Mutating a minibinder against a DUF86 domain-containing protein

The target was a DUF86 domain-containing protein from Gammaproteobacteria.

Target sequence: MNYQAYSTALLEQVNLHSRQLDMLGNKSSPLNQVEKTAIERSLQIIVEAAIGCSKQLARKLNLIDRTDAYQNIEQAASECGVDQDWLPQLKGAVGMRNAIVHDYLNLNWQLIEDVLKTHKYRIVARFVRLVCTKLVEPKIETWE

Starting binder: MSRKEREISSATSRLTFALEQVIKTAKEYRASGGEESRAILDELLDAIEEAEEELQKLEKALQ

Predicted starting complex, target first:
């Protein structure tokens, strides 16, 4: 895997969607249905990026790929030295993504609005950047 | 390569990547306008903070 190319491409997507959430969350006018759908998709993509890069880091470091999305994030956070205070917010982000994907008929949009107001998606985006930064370390293949 | 040399190489790679993100984001900020500029500026501030953290890790590895 070319981790520099992967990390660059992944961060371009995460940054695009984080900027969209910033802009839509700062609107003074009410959100229409197209905008709400865009917000849901952007939140899903950012959280899926965090899960995906965490799995890539586990693969690179020859760690166990966890079957639980949050457990992969927690493992990556440990490897990257991420502050433990972030973990509840990252766990909440996985839960929100699950609600968007699996429970869209009963999706509580008050929860989404709270995420936008408090900018909770930014910590997920920052986590992706830290994992991507770890991913670009030289591989230790010459030790053997 | 010694353990210290590998730690410095790893920290340098992380710092370089972080600085590349700062430069890329700054160029995007320069090219932007309107409400997009504010979002990109917030992103740039985060990138700078992250690069500073990686620099501190490199300094520690050099000790």
């Amino acid at each position: 895997m070319n981790y520099q190319a992967y990390s660059t491409a992944l961060l371009e997507q995460v940054n695009l969607h984080s900027r969209q959430l910033d802009m839509l969350g700062n609107k003074s006018s009410p959100l229409n249905q197209v905008e709400k759908t865009a917000i849901e998709r952007s939140l899903q993509i950012i959280v899926e990026a965090a899960i995906g890069c965490s799995k890539q880091l586990a693969r690179k470091l020859n760690l166990i790929d966890r079957t639980d999305a949050y457990q992969n994030i927690e493992q990556a956070a440990s490897e990257c030295g991420v502050d433990q205070d972030w973990l509840p917010q990252l766990k909440g982000a996985v839960g929100m993504r699950n609600a968007i994907v699996h429970d869209y008929l009963n999706l509580n949009w008050q929860l989404i609005e709270d995420v936008l107001k408090t900018h909770k998606y930014r910590i997920v985006a920052r986590f992706v950047r830290l994992v991507c930064t770890k991913l670009v370390e030289p591989k230790i293949e010459t030790w053997e | 390569m010694s353990r210290k040399e590998r730690e410095i190489s790893s920290a340098t790679s992380r710092l370089t990547f972080a600085l590349e993100q700062v430069i890329k984001t700054a160029k995007e900020y320069r090219a932007s306008g309107g409400e997009e500029s504010r979002a990109i500026l917030d992103e740039l501030l985060d990138a700078i903070e992250e690069a500073e953290e990686e620099l501190q890790k490199l300094e520690k590895a050099l000790q």

All structures and binding changes here come from computational predictions for each variant, and none was measured.

Step 1 made E49K in helix 2 of the starting binder, the first parent, and predicted binding stayed about the same. E49 had formed a salt bridge with target R126, whereas the lysine put a positive charge beside that arginine. Such a reversal would usually be unfavorable, so this particular bridge probably contributed little. The mutation was not kept.

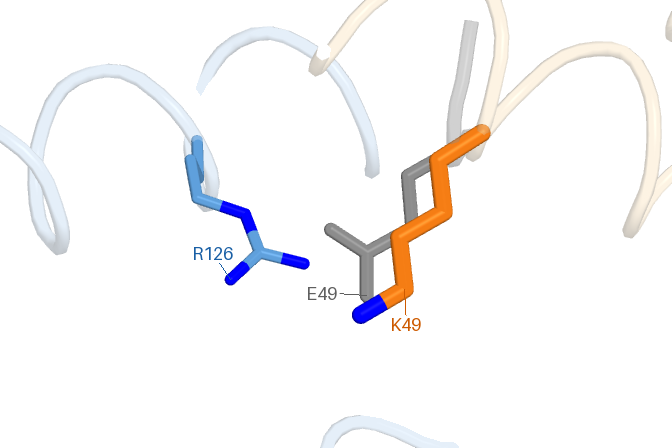
E49K beside target R126, with the old side chain in gray, the new one in orange and the target in blue. Here and below, any dashes link polar atoms that lie close in one sampled model; the text follows the consensus of the predictions, so the two can differ.

Step 2, D42L in helix 2, gave a predicted gain. The aspartate had bridged to target R122 but also sat close to the negative charge of target D22. Leucine only grazed R122, so relief of the repulsion is a likelier explanation than new hydrophobic contact at this position. Farther along the helix, binder D46 settled against target R126 and binder E50 against target L130, while binder A39 lost contact with target R19. The D42L variant became the parent.

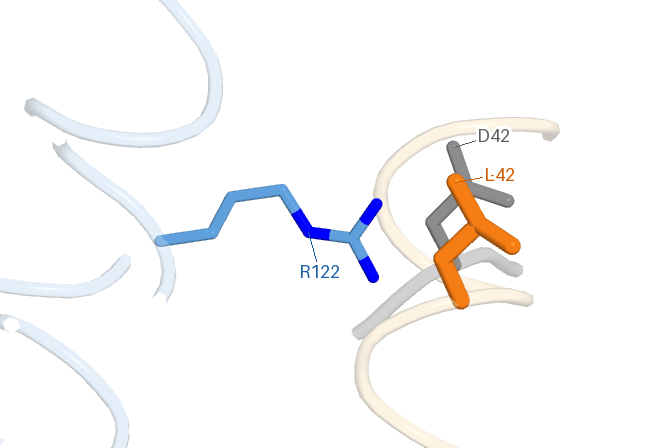
D42L with target R122.

Step 3 introduced E43K in helix 2, and the variant was predicted to bind far worse. E43 had rested against target R19 and paired with its charge. With lysine there, the binder could not be placed reliably on the target, leaving no new contacts to interpret. A reasonable inference is that a positive side chain was repelled where an acid had been attracted. The parent was retained.

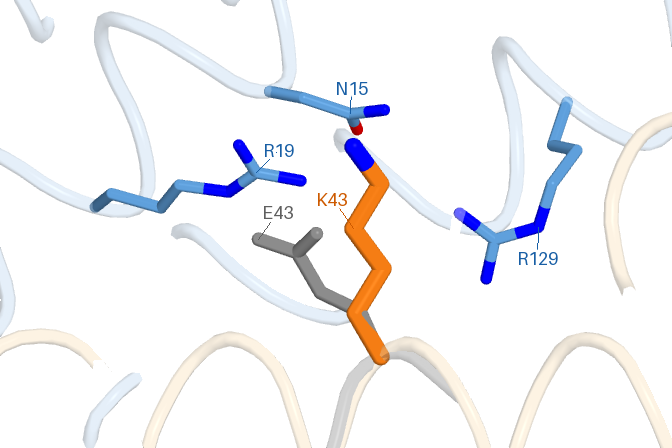
E43K, overlaid on the parent's pose, with target N15, R19 and R129.

Step 4 tried A31E in helix 1, with no appreciable change in predicted binding. Neither alanine nor glutamate made a lasting contact with the target, as expected for a position outside the interface. A salt bridge appeared between binder R38 and target D22 but brought no evident benefit. The parent kept A31.

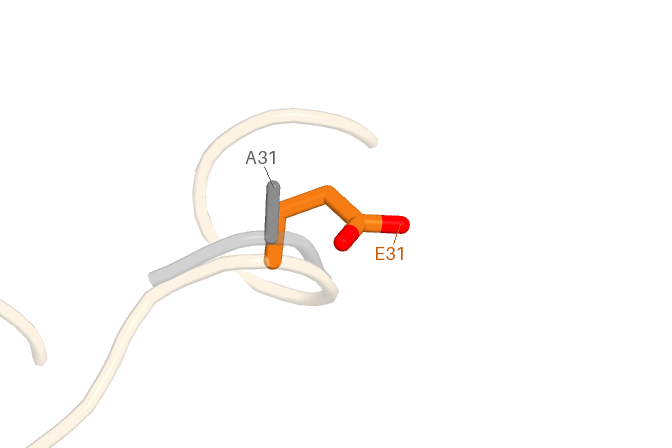
A31E, with no target residue near enough to be drawn.

Step 5 combined S13D/E28D in helix 1 and produced a large predicted loss. S13 had lightly brushed target V136, E137 and P138, and D13 lay against P138. D28 kept the salt bridge to target R19 and pressed against that residue, while binder E43 came close to the like charge of target D22. An extra acid near target E137 may have been costly, or the shorter side chain at 28 may have pulled the binder into a poorer position. The two effects could not be separated, and both mutations were dropped.

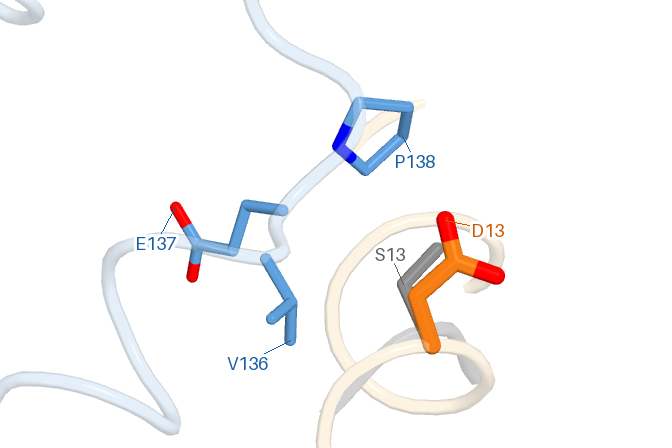
S13D with target V136, E137 and P138.

Step 6 made S10R/R14N, also in helix 1, and the pair was predicted to bind far worse. In the parent, S10 and R14 both touched target E137, with R14 forming a salt bridge to it and also lying against target T133. The variant had no dependable bound arrangement. Removing the bridging arginine could account for this, as could crowding from a long side chain at position 10, but neither mutation was tested alone. The parent stood.

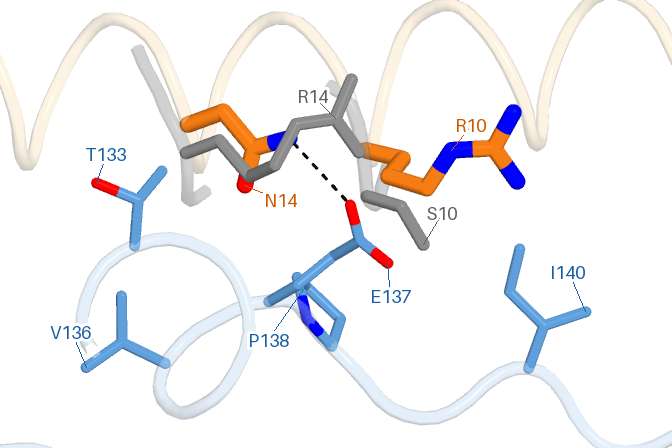
S10R/R14N with target T133, V136, E137, P138 and I140.

Step 7, A39K in helix 2, led to a large predicted loss. The alanine had sat against target D22. Lysine preserved that contact and added a hydrogen bond to the D22 backbone, while binder D46 lost its close contact with target R126. The local contacts do not explain so large a loss, although a long side chain in a space suited to alanine may have shifted the helix. A39 was retained.

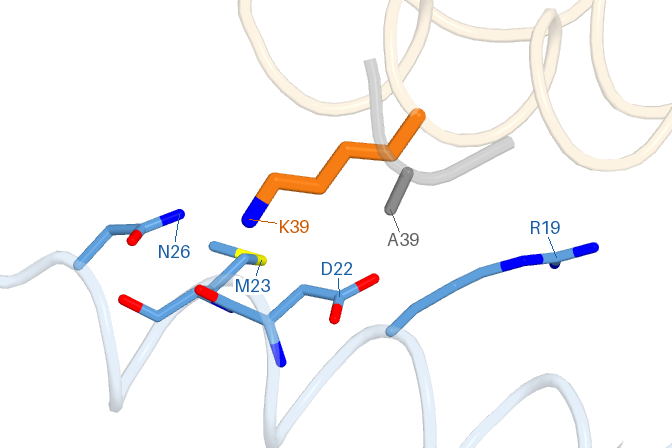
A39K with target R19, D22, M23 and N26.

Step 8 placed E28W in helix 1, and predicted binding fell sharply. Tryptophan lay against target R19 in place of the glutamate's salt bridge. Around it, binder K24 no longer rested on target E12, nor binder E43 on target R19. New contacts from binder Q21, E36 and D46 to target R129, M23 and R126, respectively, did not compensate. The bulky ring probably disturbed the polar network around R19, and the mutation was discarded.

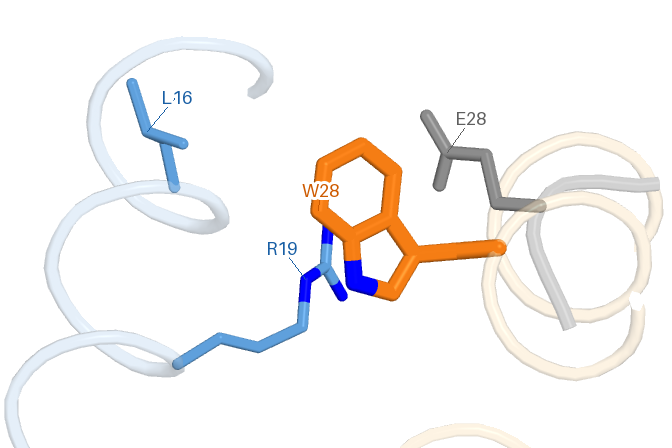
E28W with target L16 and R19.

Step 9 tested S10H in helix 1, which was predicted to bind worse. Histidine kept the serine's contact with target E137, reached target P138 and formed a hydrogen bond to the proline's backbone. On the other helix, binder D46 lost its close fit against target R126. Accommodating a larger residue beside the target's loop may have cost more elsewhere than it gained locally. The parent kept its serine.

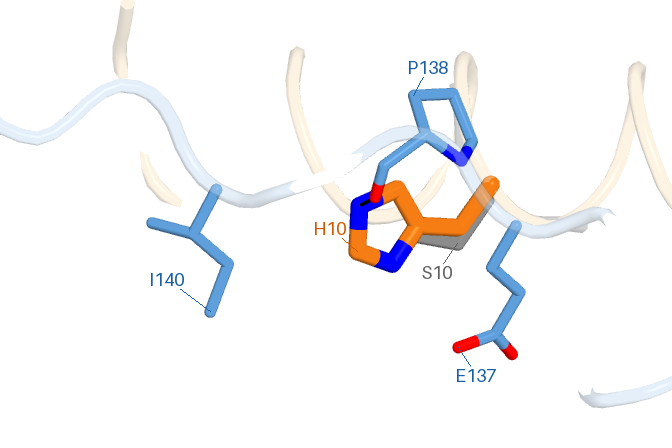
S10H with target E137, P138 and I140.

Step 10 changed both helices with T25I/E50V, and the result was a predicted gain. T25 had made no consistent contact, and I25 just reached target N15 and R129. V50 gave up the glutamate's salt bridges to target R126 and R129 but stayed against R129 and L130. Binder D46 and E53 now bridged to R126, and binder A39 regained target R19. Valine plausibly suited the nonpolar surface formed by the leucine and the arginine's carbon chain, while neighboring acids took over the charge pairing. Neither mutation could be credited alone, and both joined D42L in the new parent.

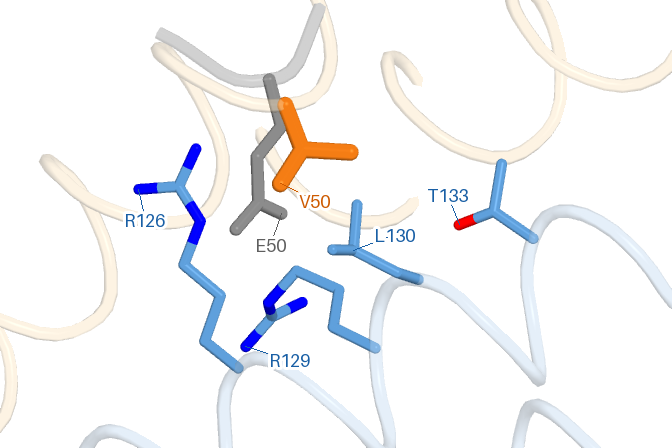
E50V with target R126, R129, L130 and T133.

Step 11 made E53F in helix 2 and gave a predicted loss. Phenylalanine traded the salt bridge with target R126 for nonpolar contact with target L130. The binder also lost the bridge from D46 to target R129, the hydrogen bond from E20 to target Q4 and the contact of F17 with target C132. Binder R14, R38 and L42 gained interactions with target K134, D22 and R122, respectively. On balance, an acid seemed better suited than an aromatic ring to this edge of the arginine-rich surface, and E53 stayed.

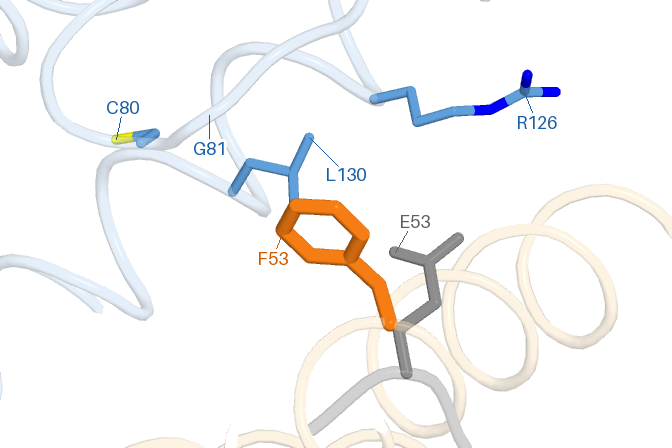
E53F with target C80, G81, R126 and L130.

In step 12, the M1V/D46L variant was predicted to bind worse. At the binder's N-terminal loop, valine touched target W143 as methionine had. In helix 2, D46 had lain against target R126 and bridged to both R126 and R129, whereas leucine only skimmed R126. Losing those charge pairs is the likelier cause, though D46L was not tested separately. Neither mutation was carried forward.

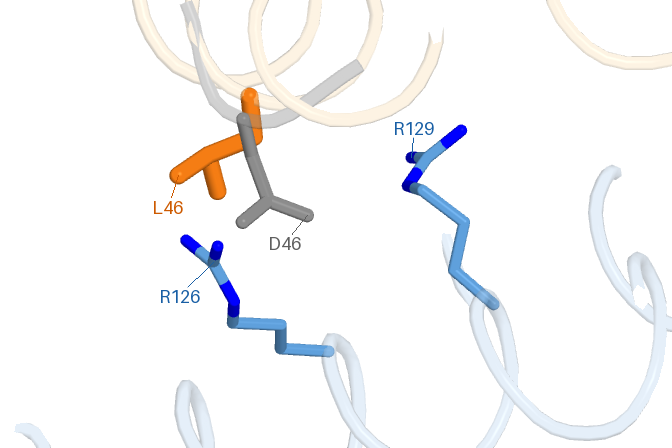
D46L with target R126 and R129.

Step 13, M1Q, left predicted binding essentially unchanged. The methionine's contact with target W143 disappeared, and glutamine found no stable partner. This suggests that the contact, made between the ends of the two chains, mattered little. The parent remained as it was.

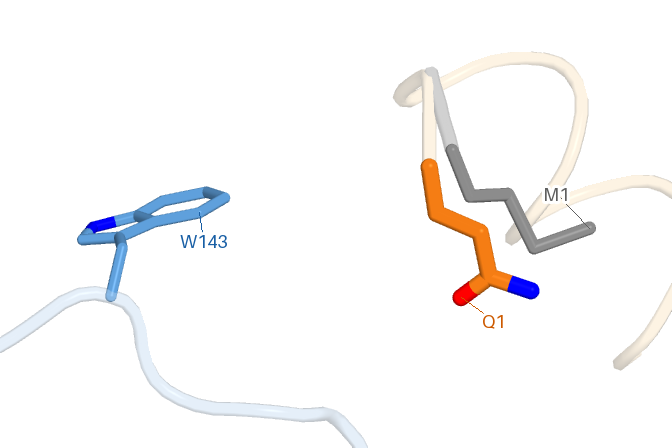
M1Q with target W143.

Step 14 introduced E28Q in helix 1, and the variant was predicted to bind about as well as the parent. The salt bridge to target R19 gave way to hydrogen bonds with target R19 and E12. Glutamine has nearly the same size and reach as glutamate without the charge. Taken with E28W, this suggests that shape and polarity mattered more at position 28 than a formal negative charge. E28 was kept.

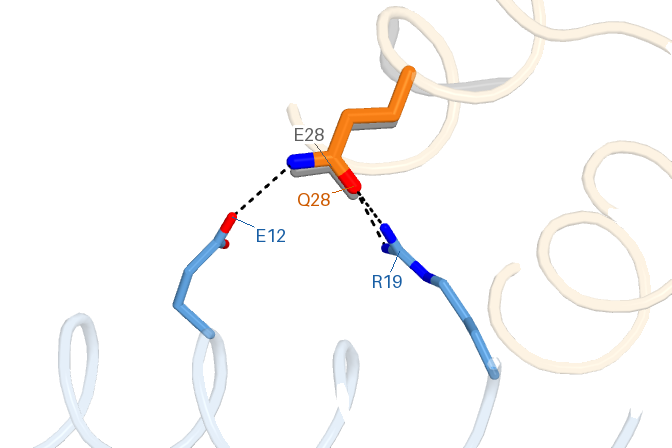
E28Q with target E12 and R19.

Step 15 tried E43R in helix 2, with a large predicted loss. The glutamate had lain against target N15 and R19 and formed a salt bridge with R19. With arginine, as with lysine earlier, no trustworthy placement of the binder emerged. Both results point to a positive charge being poorly tolerated opposite R19. The mutation was dropped.

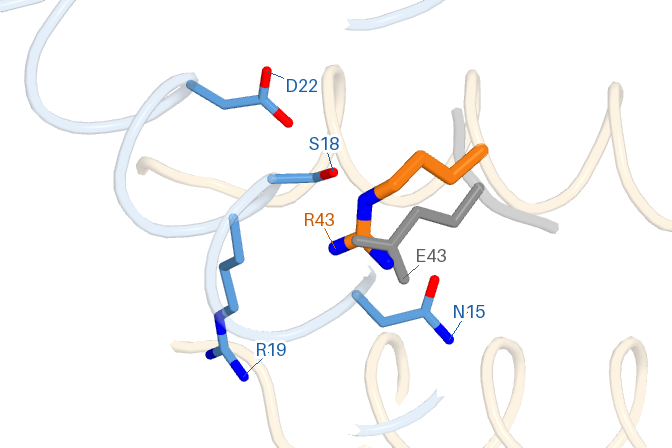
E43R with target N15, S18, R19 and D22.

Step 16 made E43D, and this variant was predicted to bind better. Aspartate preserved the contacts with target N15 and R19, including the R19 salt bridge, and added a bridge to target R122. Binder L42 also settled against R122 and binder E35 against target M23, while binder F17 lost target C132. The shorter acid apparently held its charge where both arginines could share it, and may have let this part of helix 2 sit closer. E43D was carried into the parent.

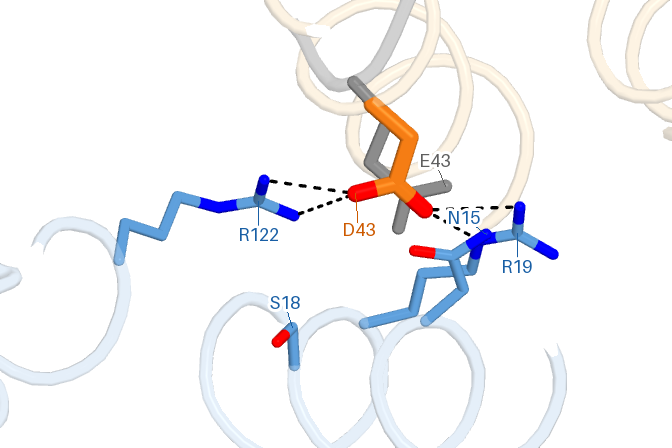
E43D with target N15, S18, R19 and R122.

Step 17, I25F in helix 1, brought a large predicted loss. Isoleucine had made only glancing contact with target N15, R19 and R129, and phenylalanine pressed more fully against N15 and R129. Binder Q21 left target L11 and formed a hydrogen bond to R129, binder F17 exchanged target Q4 for C132, and binder R14 moved away from the like charge of target K134. The ring may have been too large for the space, displacing helix 1 from its earlier fit. The parent kept I25.

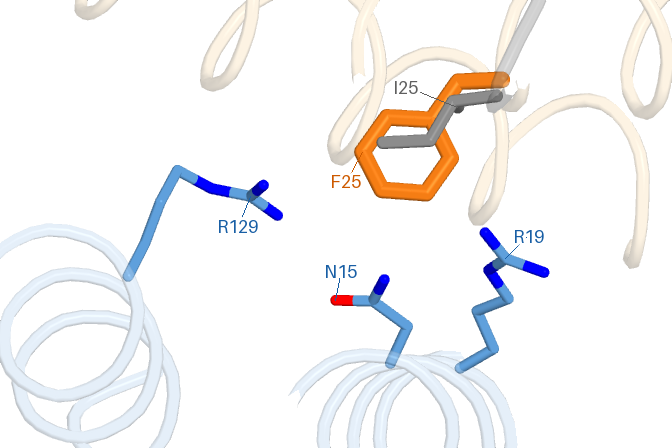
I25F with target N15, R19 and R129.

The best design was the one from step 16, carrying T25I/D42L/E43D/E50V. It was predicted to bind far better than the starting binder, and its interface was modelled with confidence.

Final binder: MSRKEREISSATSRLTFALEQVIKIAKEYRASGGEESRAILLDLLDAIEVAEEELQKLEKALQ

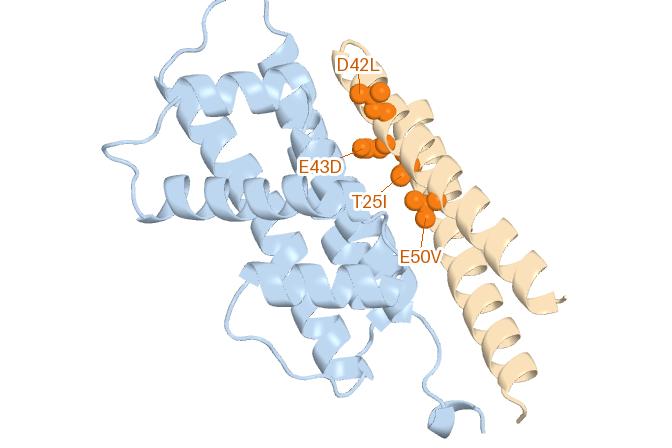
The whole final complex, with the target in pale blue, the binder in pale orange and the side chains of T25I/D42L/E43D/E50V as orange spheres.

For this target, the predictions favor a binder whose helix 2 presents well-placed acids to target R19, R122, R126 and R129. Binder position 43 gave the clearest signal, with aspartate preferred to glutamate and both lysine and arginine strongly disfavored. Acids also appear useful at 53 and probably at 46, whereas the charge at 49 could be reversed with little effect. Nonpolar residues fit between these charges: leucine was favored at 42, where an acid faced target D22, and valine at 50, against target L130, was favored together with isoleucine at 25.

On helix 1, the modelled interface rests on F17, never mutated here, against target L11, T133 and V136, and on R14 and K24 pairing with target E137 and E12. The predictions favor glutamate or glutamine at binder position 28 and small side chains at 10 and 39. They argue against large aromatic rings at 25 and 28, histidine at 10 and lysine at 39, all of which touched the target closely yet lowered predicted binding.